Client: A lone histidine sits among the largely hydrophobic residues of this site on a DUF1820 family protein from Marinicella. What would suit it in a nanobody?

Target: MKTKSLYRINYITNADVYELYAQSVSSQDMLGFITLSDLLFEVNTQVVIDPVEERLKTEFEGVKTLHIPLHNVLKIEEVEQKQSCKIKALKAHNNITTLSPQPGTKP

Starting nanobody: QVQLQESGGGLVQAGGSLRLSCAASGSTFGILNMGWYRQAPGKQRELVAVIDSGSIKYADSVKGRFTISRDNAKNTVYLQMDSLRPEDTAVYYCNALQKTRGYTVYWGQGTQVTVSS

Predicted complex (target, then binder):
């Protein structure tokens, strides 16, 4: 009964990539979107404060569900352990540009 | 590993029709839905239509003119585009959402649709 899943989600928002953790992911609440709930943020780290995680916790304070358009989703991985949430620049991620296909050899 | 291949794009006069196809191949078990998105130059990619086992959704701008359908036996999704307008000009992308242990979004390489006035 303690096999609740943990997901790491990378998605595009504004010119950044957010890496968040959630315990619930659904594709059926809103077609064309991924829905996250039970977002996890580490808040009781008395020795080291992660300013990115603190910023994200504040940004998502009071959010029960987060709906992300599928075209902004880069990757959703089921993981064993939570790591710190992250904010990354789009350019540093290399393949964020809305999954544009490679130009073919077509005329 | 799922590969998506779009076809059916091209140049068409306003008021005309095109039919797009997208075939999924590879390890297709667990595909929940498939859909069509489009991206015009300088704009963000936007939803056109999505279909799962029991539901269909269209963008308001295409409702009544476009029809999405799916052939599960062929793992293929279609977009019938009627009454085309110049503002429908875009690269059209097929996508698929697969659930295995995690969720994976697959995109095709896109097919250009150009509607001339």
């Amino acid at each position: 009964m303690k096999t609740k899943s943990l997901y790491r989600i990378n998605y595009i928002t504004n010119a950044d990539v957010y890496e968040l953790y959630a315990q619930s992911v659904s594709s059926q609440d809103m077609l064309g979107f991924i829905t996250l709930s039970d977002l996890l943020f580490e808040v009781n780290t008395q020795v080291v404060i992660d300013p990115v995680e603190e910023r994200l916790k504040t940004e998502f304070e009071g959010v029960k569900t987060l709906h992300i358009p599928l075209h902004n989703v880069l990757k959703i991985e089921e993981v064993e352990q939570k790591q710190s949430c992250k904010i990354k620049a789009l350019k540093a991620h290399n393949n964020i540009t809305t999954l544009s296909p490679q130009p073919g050899t077509k005329p | 590993q799922v590969q998506l291949q779009e076809s059916g794009g091209g140049l068409v006069q306003a008021g005309g029709s095109l039919r797009l196809s997208c075939a999924a191949s590879g390890s297709t078990f667990g595909i929940l839905n498939m859909g069509w998105y489009r991206q015009a130059p300088g704009k963000q990619r936007e939803l056109v239509a999505v279909i799962d086992s029991g539901s269909i959704k269209y963008a308001d701008s295409v409702k009544g003119r476009f029809t999405i359908s799916r052939d599960n036996a062929k793992n293929t999704v279609y977009l019938q585009m009627d009454s085309l307008r110049p503002e429908d000009t875009a690269v059209y992308y097929c996508n698929a959402l697969q659930k295995t242990r995690g969720y994976t979004v697959y995109w095709g390489q896109g097919t250009q649709v150009t509607v001339s006035s």

Consultant: All structures and binding outcomes here are computed, not measured. Numbering runs sequentially along each chain, without an antibody scheme. Initially, the binder's CDR2 loop meets target Leu31, CDR3 lies against strand residues including target Val25, Ile34 and Ile76, and framework Trp107 rests on that histidine, target His71.

Client: The first trial puts serine in place of Asn33 in CDR1 and isoleucine in place of Asn95 in CDR3. Both asparagines graze target Leu70, and Asn33 also grazes target Ser27. What happens?

Consultant: Predicted binding is stronger, and both replacements are kept. Ser33 has no lasting contact, while Ile95 packs against target Leu70. A hydrophobic partner probably suits that leucine, though either replacement could contribute.

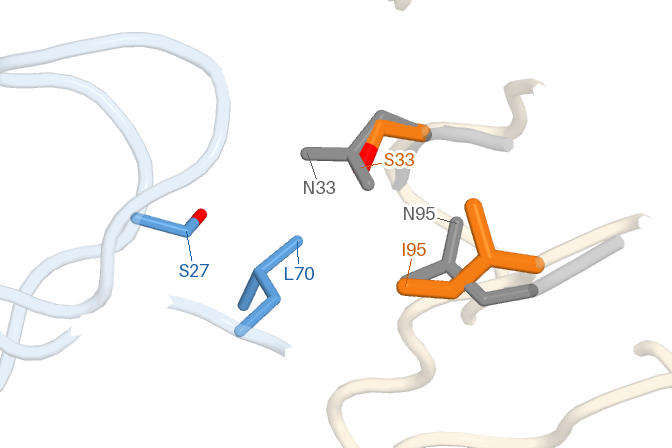
Serine in place of Asn33 and isoleucine in place of Asn95 near target Ser27 and Leu70, with old side chains gray, new ones orange and target residues blue. Dashes in these pictures mark polar contacts in a single prediction; only those that persist from model to model count as bonds in the text.

Client: What about valine in place of Asp52, a CDR2 residue that brushes target Leu31?

Consultant: Predicted affinity decreases sharply, so Asp52 stays. The variant cannot be placed reliably on the target, and the aspartate's slight contact doesn't explain why.

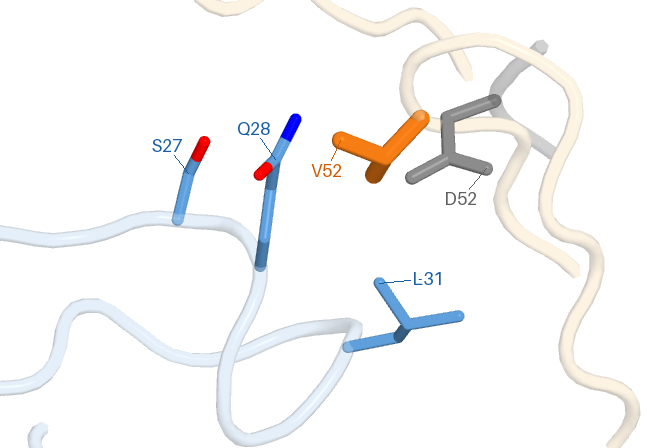
Valine in place of Asp52, near target Ser27, Gln28 and Leu31.

Client: And phenylalanine in place of Ile95, with glutamine in place of Leu97? Both CDR3 residues lean on target Leu70, and Leu97 also on target Ile34.

Consultant: This scores far below the best design so far, with no dependable binding arrangement. Extra bulk, added polarity or both may disrupt the hydrophobic fit.

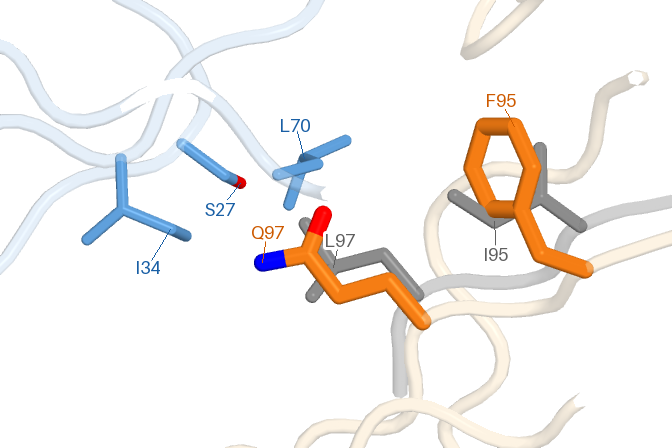
Phenylalanine in place of Ile95 and glutamine in place of Leu97, beside target Ser27, Ile34 and Leu70.

Client: In CDR2, Ser55 rests against target Leu31 and Ile56 skims it. What of lysine in place of Ser55 and phenylalanine in place of Ile56?

Consultant: The pair is predicted to improve binding and is carried forward. Both new residues only brush target Leu31, so the contacts leave the gain unexplained.

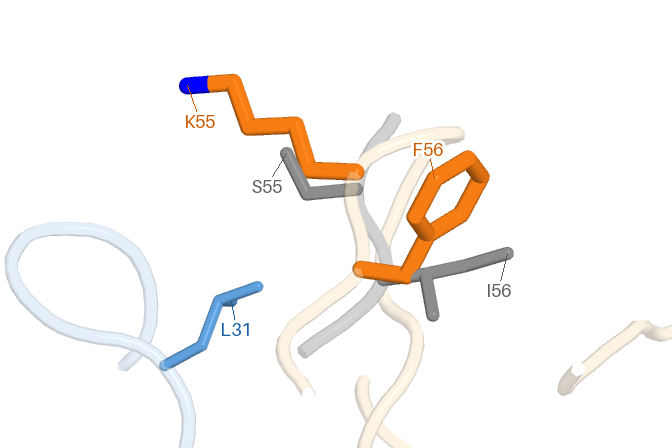
Lysine in place of Ser55 and phenylalanine in place of Ile56, by target Leu31.

Client: Next come methionine in place of Leu32 in CDR1 and alanine in place of Arg101 in CDR3. The leucine lightly touches target Ser27, and the arginine target Tyr7 and Glu78.

Consultant: Predicted binding is much weaker. Those light contacts persist, and Met32 also grazes target Gln28. Losing a positive charge near target Glu78 might matter, but the two effects can't be separated.

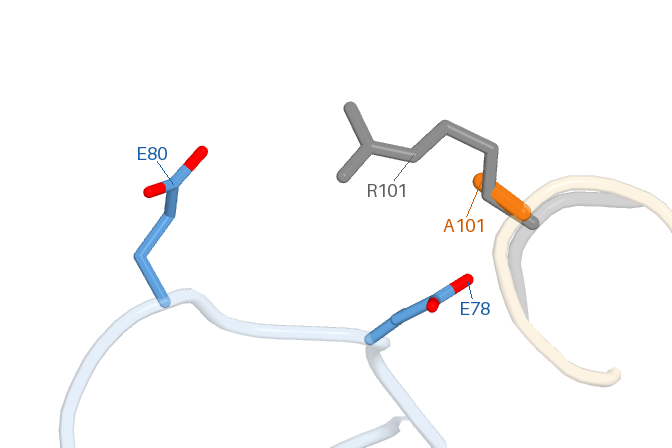
Alanine in place of Arg101, near target Glu78 and Glu80.

Client: How about threonine in place of Asp52 and leucine in place of Gly102? The aspartate now skims target Ser27, Gln28 and Leu31, and the CDR3 glycine skims target Ile76, Glu77 and Glu78.

Consultant: They are predicted to diminish binding greatly, and no trustworthy complex emerges. Asp52 has already proved sensitive, and the glycine may allow a loop shape that leucine cannot.

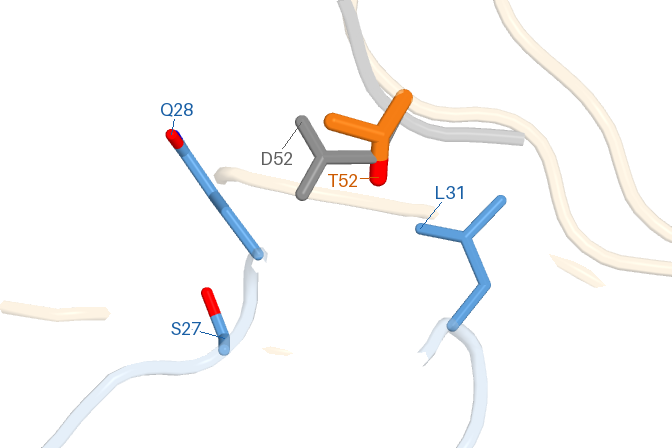
Threonine in place of Asp52, overlaid on the earlier design's pose near target Ser27, Gln28 and Leu31.

Client: What does isoleucine in place of Val50 do? That CDR2 valine sits against target Leu31.

Consultant: Predicted affinity increases, making this the best design so far. Ile50 keeps target Leu31 and also reaches target Gly32, so its extra carbon probably fills space beside that loop.

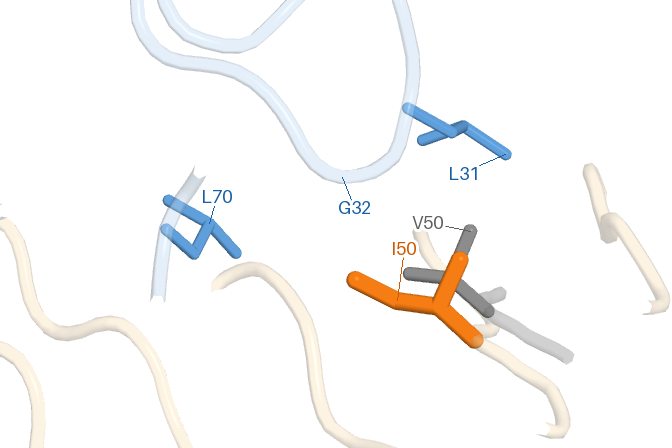
Isoleucine in place of Val50, with target Leu31, Gly32 and Leu70.

Client: And tyrosine in place of Ile50, against those same target residues, Leu31 and Gly32?

Consultant: Predicted binding is weaker, so isoleucine stays. Tyrosine keeps both contacts and adds target Leu70, while binder Arg101 gains a salt bridge to target Glu80. Despite these additions, the large ring and polar hydroxyl may fit less comfortably.

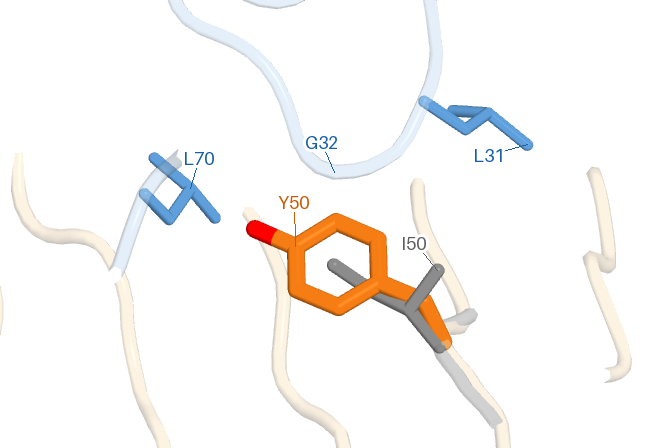
Tyrosine in place of Ile50, with target Leu31, Gly32 and Leu70.

Client: Consider methionine in place of Leu97 and leucine in place of Tyr103 in CDR3. Leu97 contacts target Ile34 and Leu70. Tyr103 lies against target Val25, Ile34 and Ile76, hydrogen-bonds to Val25's backbone, and pairs backbone to backbone with Ile76.

Consultant: That is predicted to impair binding severely, and the nanobody's placement becomes uncertain. These strands may need the aromatic ring at 103, the branched leucine at 97, or both.

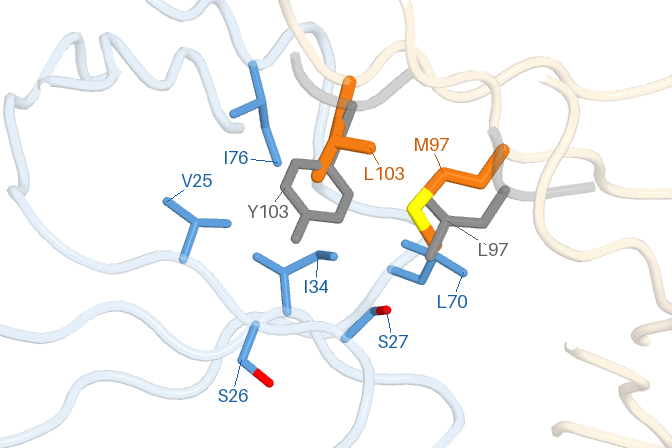
Methionine in place of Leu97 and leucine in place of Tyr103, near target Val25, Ile34, Leu70 and Ile76.

Client: What about aspartate in place of Leu32, which grazes target Ser27, plus phenylalanine in place of Ile95, which presses on target Leu70?

Consultant: Predicted affinity decreases steeply, although each new residue keeps the same contact. Phenylalanine at 95 now features in two large losses, suggesting a poor fit, but the new charge could also be responsible.

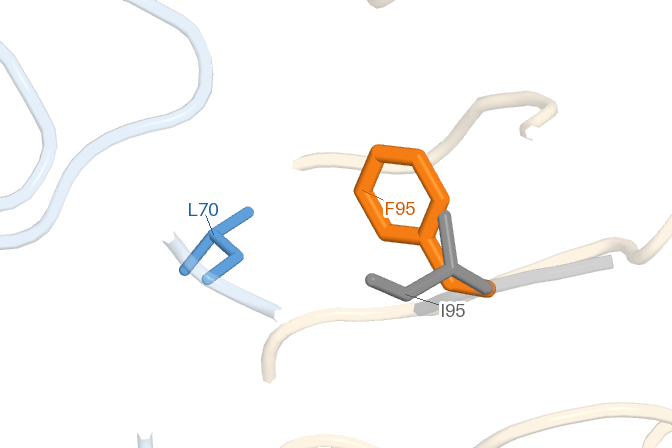
Phenylalanine in place of Ile95, beside target Leu70.

Client: Then there is phenylalanine in place of Tyr103, on the target's strands, with asparagine in place of Val105, a CDR3 residue resting on target Val73.

Consultant: It scores below the best design so far. Phe103 loses the hydrogen bond to target Val25 and the packing with target Ile34. Asn105 bonds to the backbone of target Leu70 and Val73, but binder Tyr37 loses its hydrogen bond to target His71. The new bonds apparently don't repay the losses.

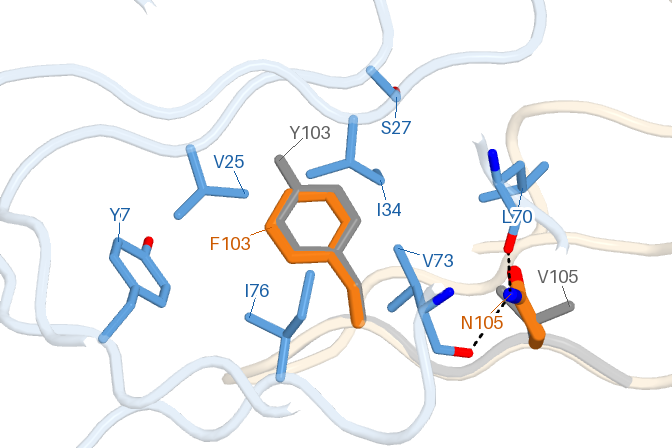
Phenylalanine in place of Tyr103 and asparagine in place of Val105, near target Val25, Ile34, Leu70 and Val73.

Client: How do arginine in place of Ile95 and proline in place of Gly102 fare? The isoleucine packs against target Leu70, and the glycine brushes target Ile76 through Glu78.

Consultant: Predicted binding is far weaker, with no convincing bound arrangement. Arginine may bring charge into a hydrophobic patch, and proline may distort the loop.

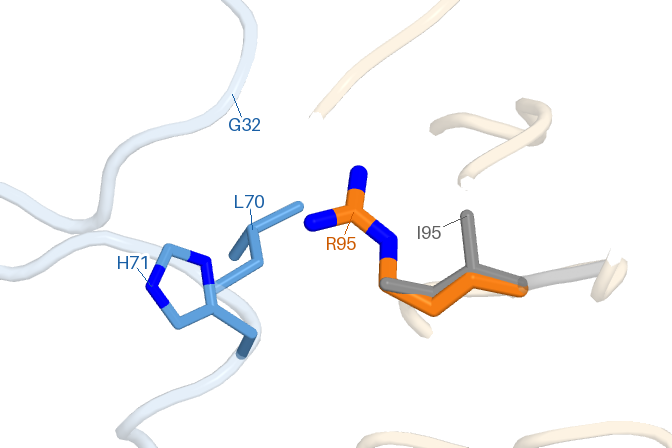
Arginine in place of Ile95, superimposed on the earlier design's pose near target Gly32, Leu70 and His71.

Client: And serine in place of Leu97, with phenylalanine in place of Tyr103? The leucine spans target Ile34 and Leu70, and the tyrosine target Val25, Ile34 and Ile76.

Consultant: Together they are predicted to diminish binding greatly, leaving the complex unresolved. The earlier trial with Phe103 loses less, which hints that a small polar residue at 97 is costly.

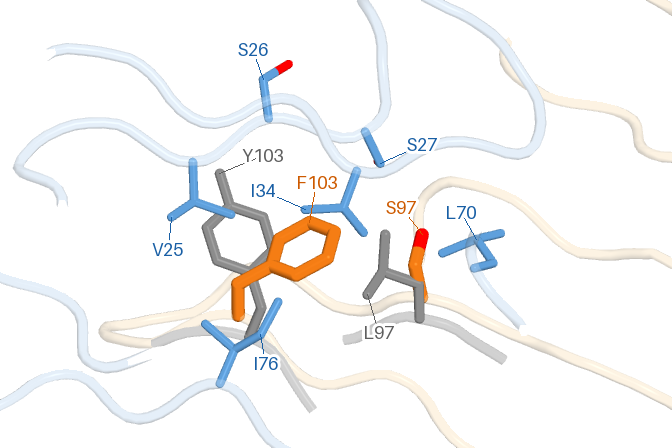
Serine in place of Leu97 and phenylalanine in place of Tyr103, near target Val25, Ile34, Leu70 and Ile76.

Client: What of valine in place of Phe56, which just reaches target Leu31?

Consultant: Predicted binding is essentially unchanged, and Phe56 stays. Valine makes the same glancing contact, so the ring seems dispensable.

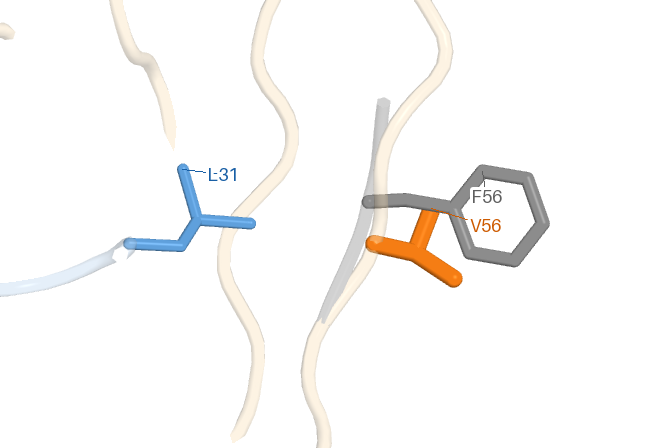
Valine in place of Phe56, by target Leu31.

Client: Suppose valine in place of Phe56 comes with histidine in place of Ile50, which covers target Leu31 and Gly32?

Consultant: Predicted affinity decreases. His50 keeps those contacts and binder Arg101 gains a salt bridge to target Glu80, but binder Tyr37 loses its bond to target His71. Since Val56 alone is neutral, histidine is the likelier cause, perhaps as another polar ring where an aliphatic chain fits better.

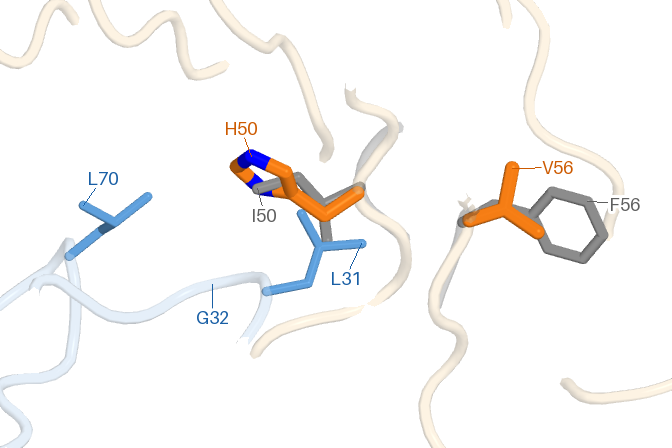
Histidine in place of Ile50 and valine in place of Phe56, with target Leu31, Gly32 and Leu70.

Client: What about phenylalanine in place of Lys57? This CDR2 lysine lies along target Leu31 and hydrogen-bonds to its backbone.

Consultant: It scores about level with the best design so far and isn't kept. The ring packs against target Leu31 without the hydrogen bond, suggesting that the bond is replaceable.

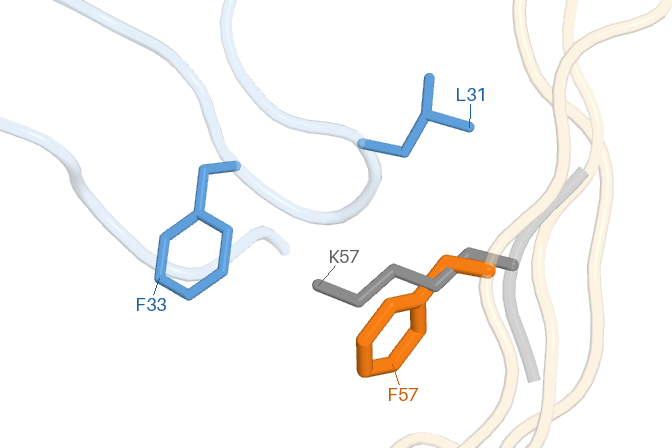
Phenylalanine in place of Lys57, near target Leu31 and Phe33.

Client: And glutamine in place of Leu97, with phenylalanine in place of Gly102? The leucine rests on target Ile34 and Leu70, while the glycine skims target Ile76 through Glu78.

Consultant: The pair is predicted to impair binding heavily, with no reliable placement. Lost hydrophobic packing or a crowded loop could explain it, but neither replacement is tried alone.

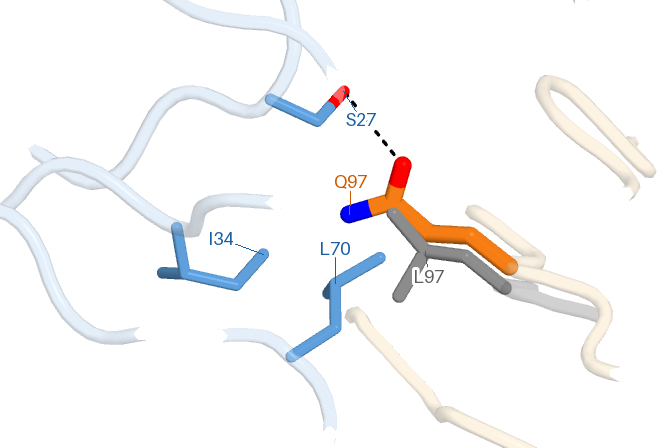
Glutamine in place of Leu97, beside target Ser27, Ile34 and Leu70.

Client: How about asparagine in place of Phe56, at the edge of target Leu31, and proline in place of Val105, against target Val73?

Consultant: Predicted binding is weaker. Asn56 still grazes target Leu31 and Pro105 meets target Val73 and Leu74, but binder Leu97 and Tyr103 both lose their packing with target Ile34. Proline may reshape CDR3, though asparagine could contribute.

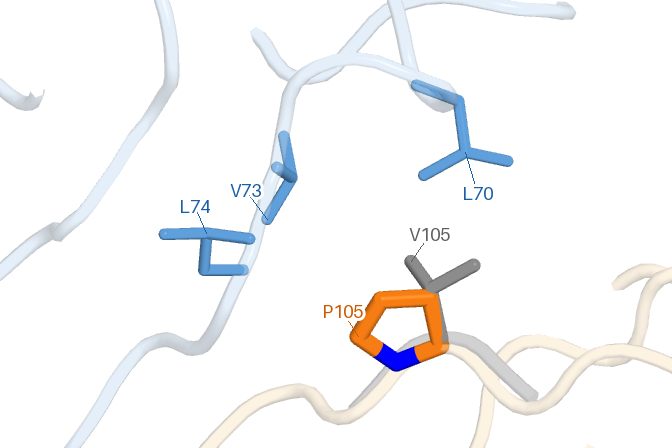
Proline in place of Val105, near target Leu70, Val73 and Leu74.

Client: What does methionine in place of Lys57 do, given the lysine's packing and backbone bond with target Leu31?

Consultant: Predicted affinity holds roughly steady, and Lys57 remains. Like phenylalanine, methionine keeps only the packing, which seems sufficient here.

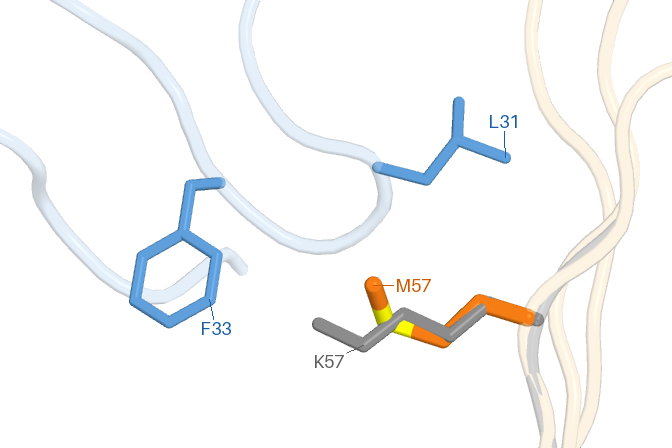
Methionine in place of Lys57, near target Leu31 and Phe33.

Client: Which design is best overall?

Consultant: The one carrying Ser33, Ile50, Lys55, Phe56 and Ile95, whose predicted binding is far stronger than the starting nanobody's. Its interface is modelled with confidence.

Final nanobody: QVQLQESGGGLVQAGGSLRLSCAASGSTFGILSMGWYRQAPGKQRELVAIIDSGKFKYADSVKGRFTISRDNAKNTVYLQMDSLRPEDTAVYYCIALQKTRGYTVYWGQGTQVTVSS

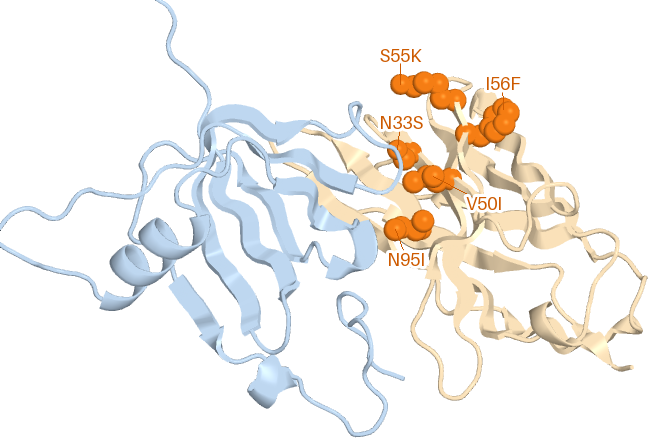
The whole final complex, with the target pale blue, the binder pale orange and side chains that differ from the start as orange spheres.

Client: So what does this target want from a binder?

Consultant: The predictions favor branched aliphatic side chains on its hydrophobic surface: binder Ile50 on target Leu31 and Gly32, Ile95 on target Leu70, Leu97 on target Ile34 and Leu70, and Val105 on target Val73. Among these, only position 50 is varied alone. Binder aromatics complete the interface, with Tyr103 packing and hydrogen-bonding along the strands, and framework Tyr37 and Trp107 meeting target His71.

Binder position 56 accepts phenylalanine or valine, and 57 accepts lysine, methionine or phenylalanine against target Leu31. The predictions favor keeping Asp52, despite its slight contacts, and avoiding polar rings at 50. On the less certain evidence of paired replacements, they also favor retaining Leu32, Leu97, Arg101, Gly102, Tyr103 and Val105, and keeping aromatic bulk and charge away from position 95.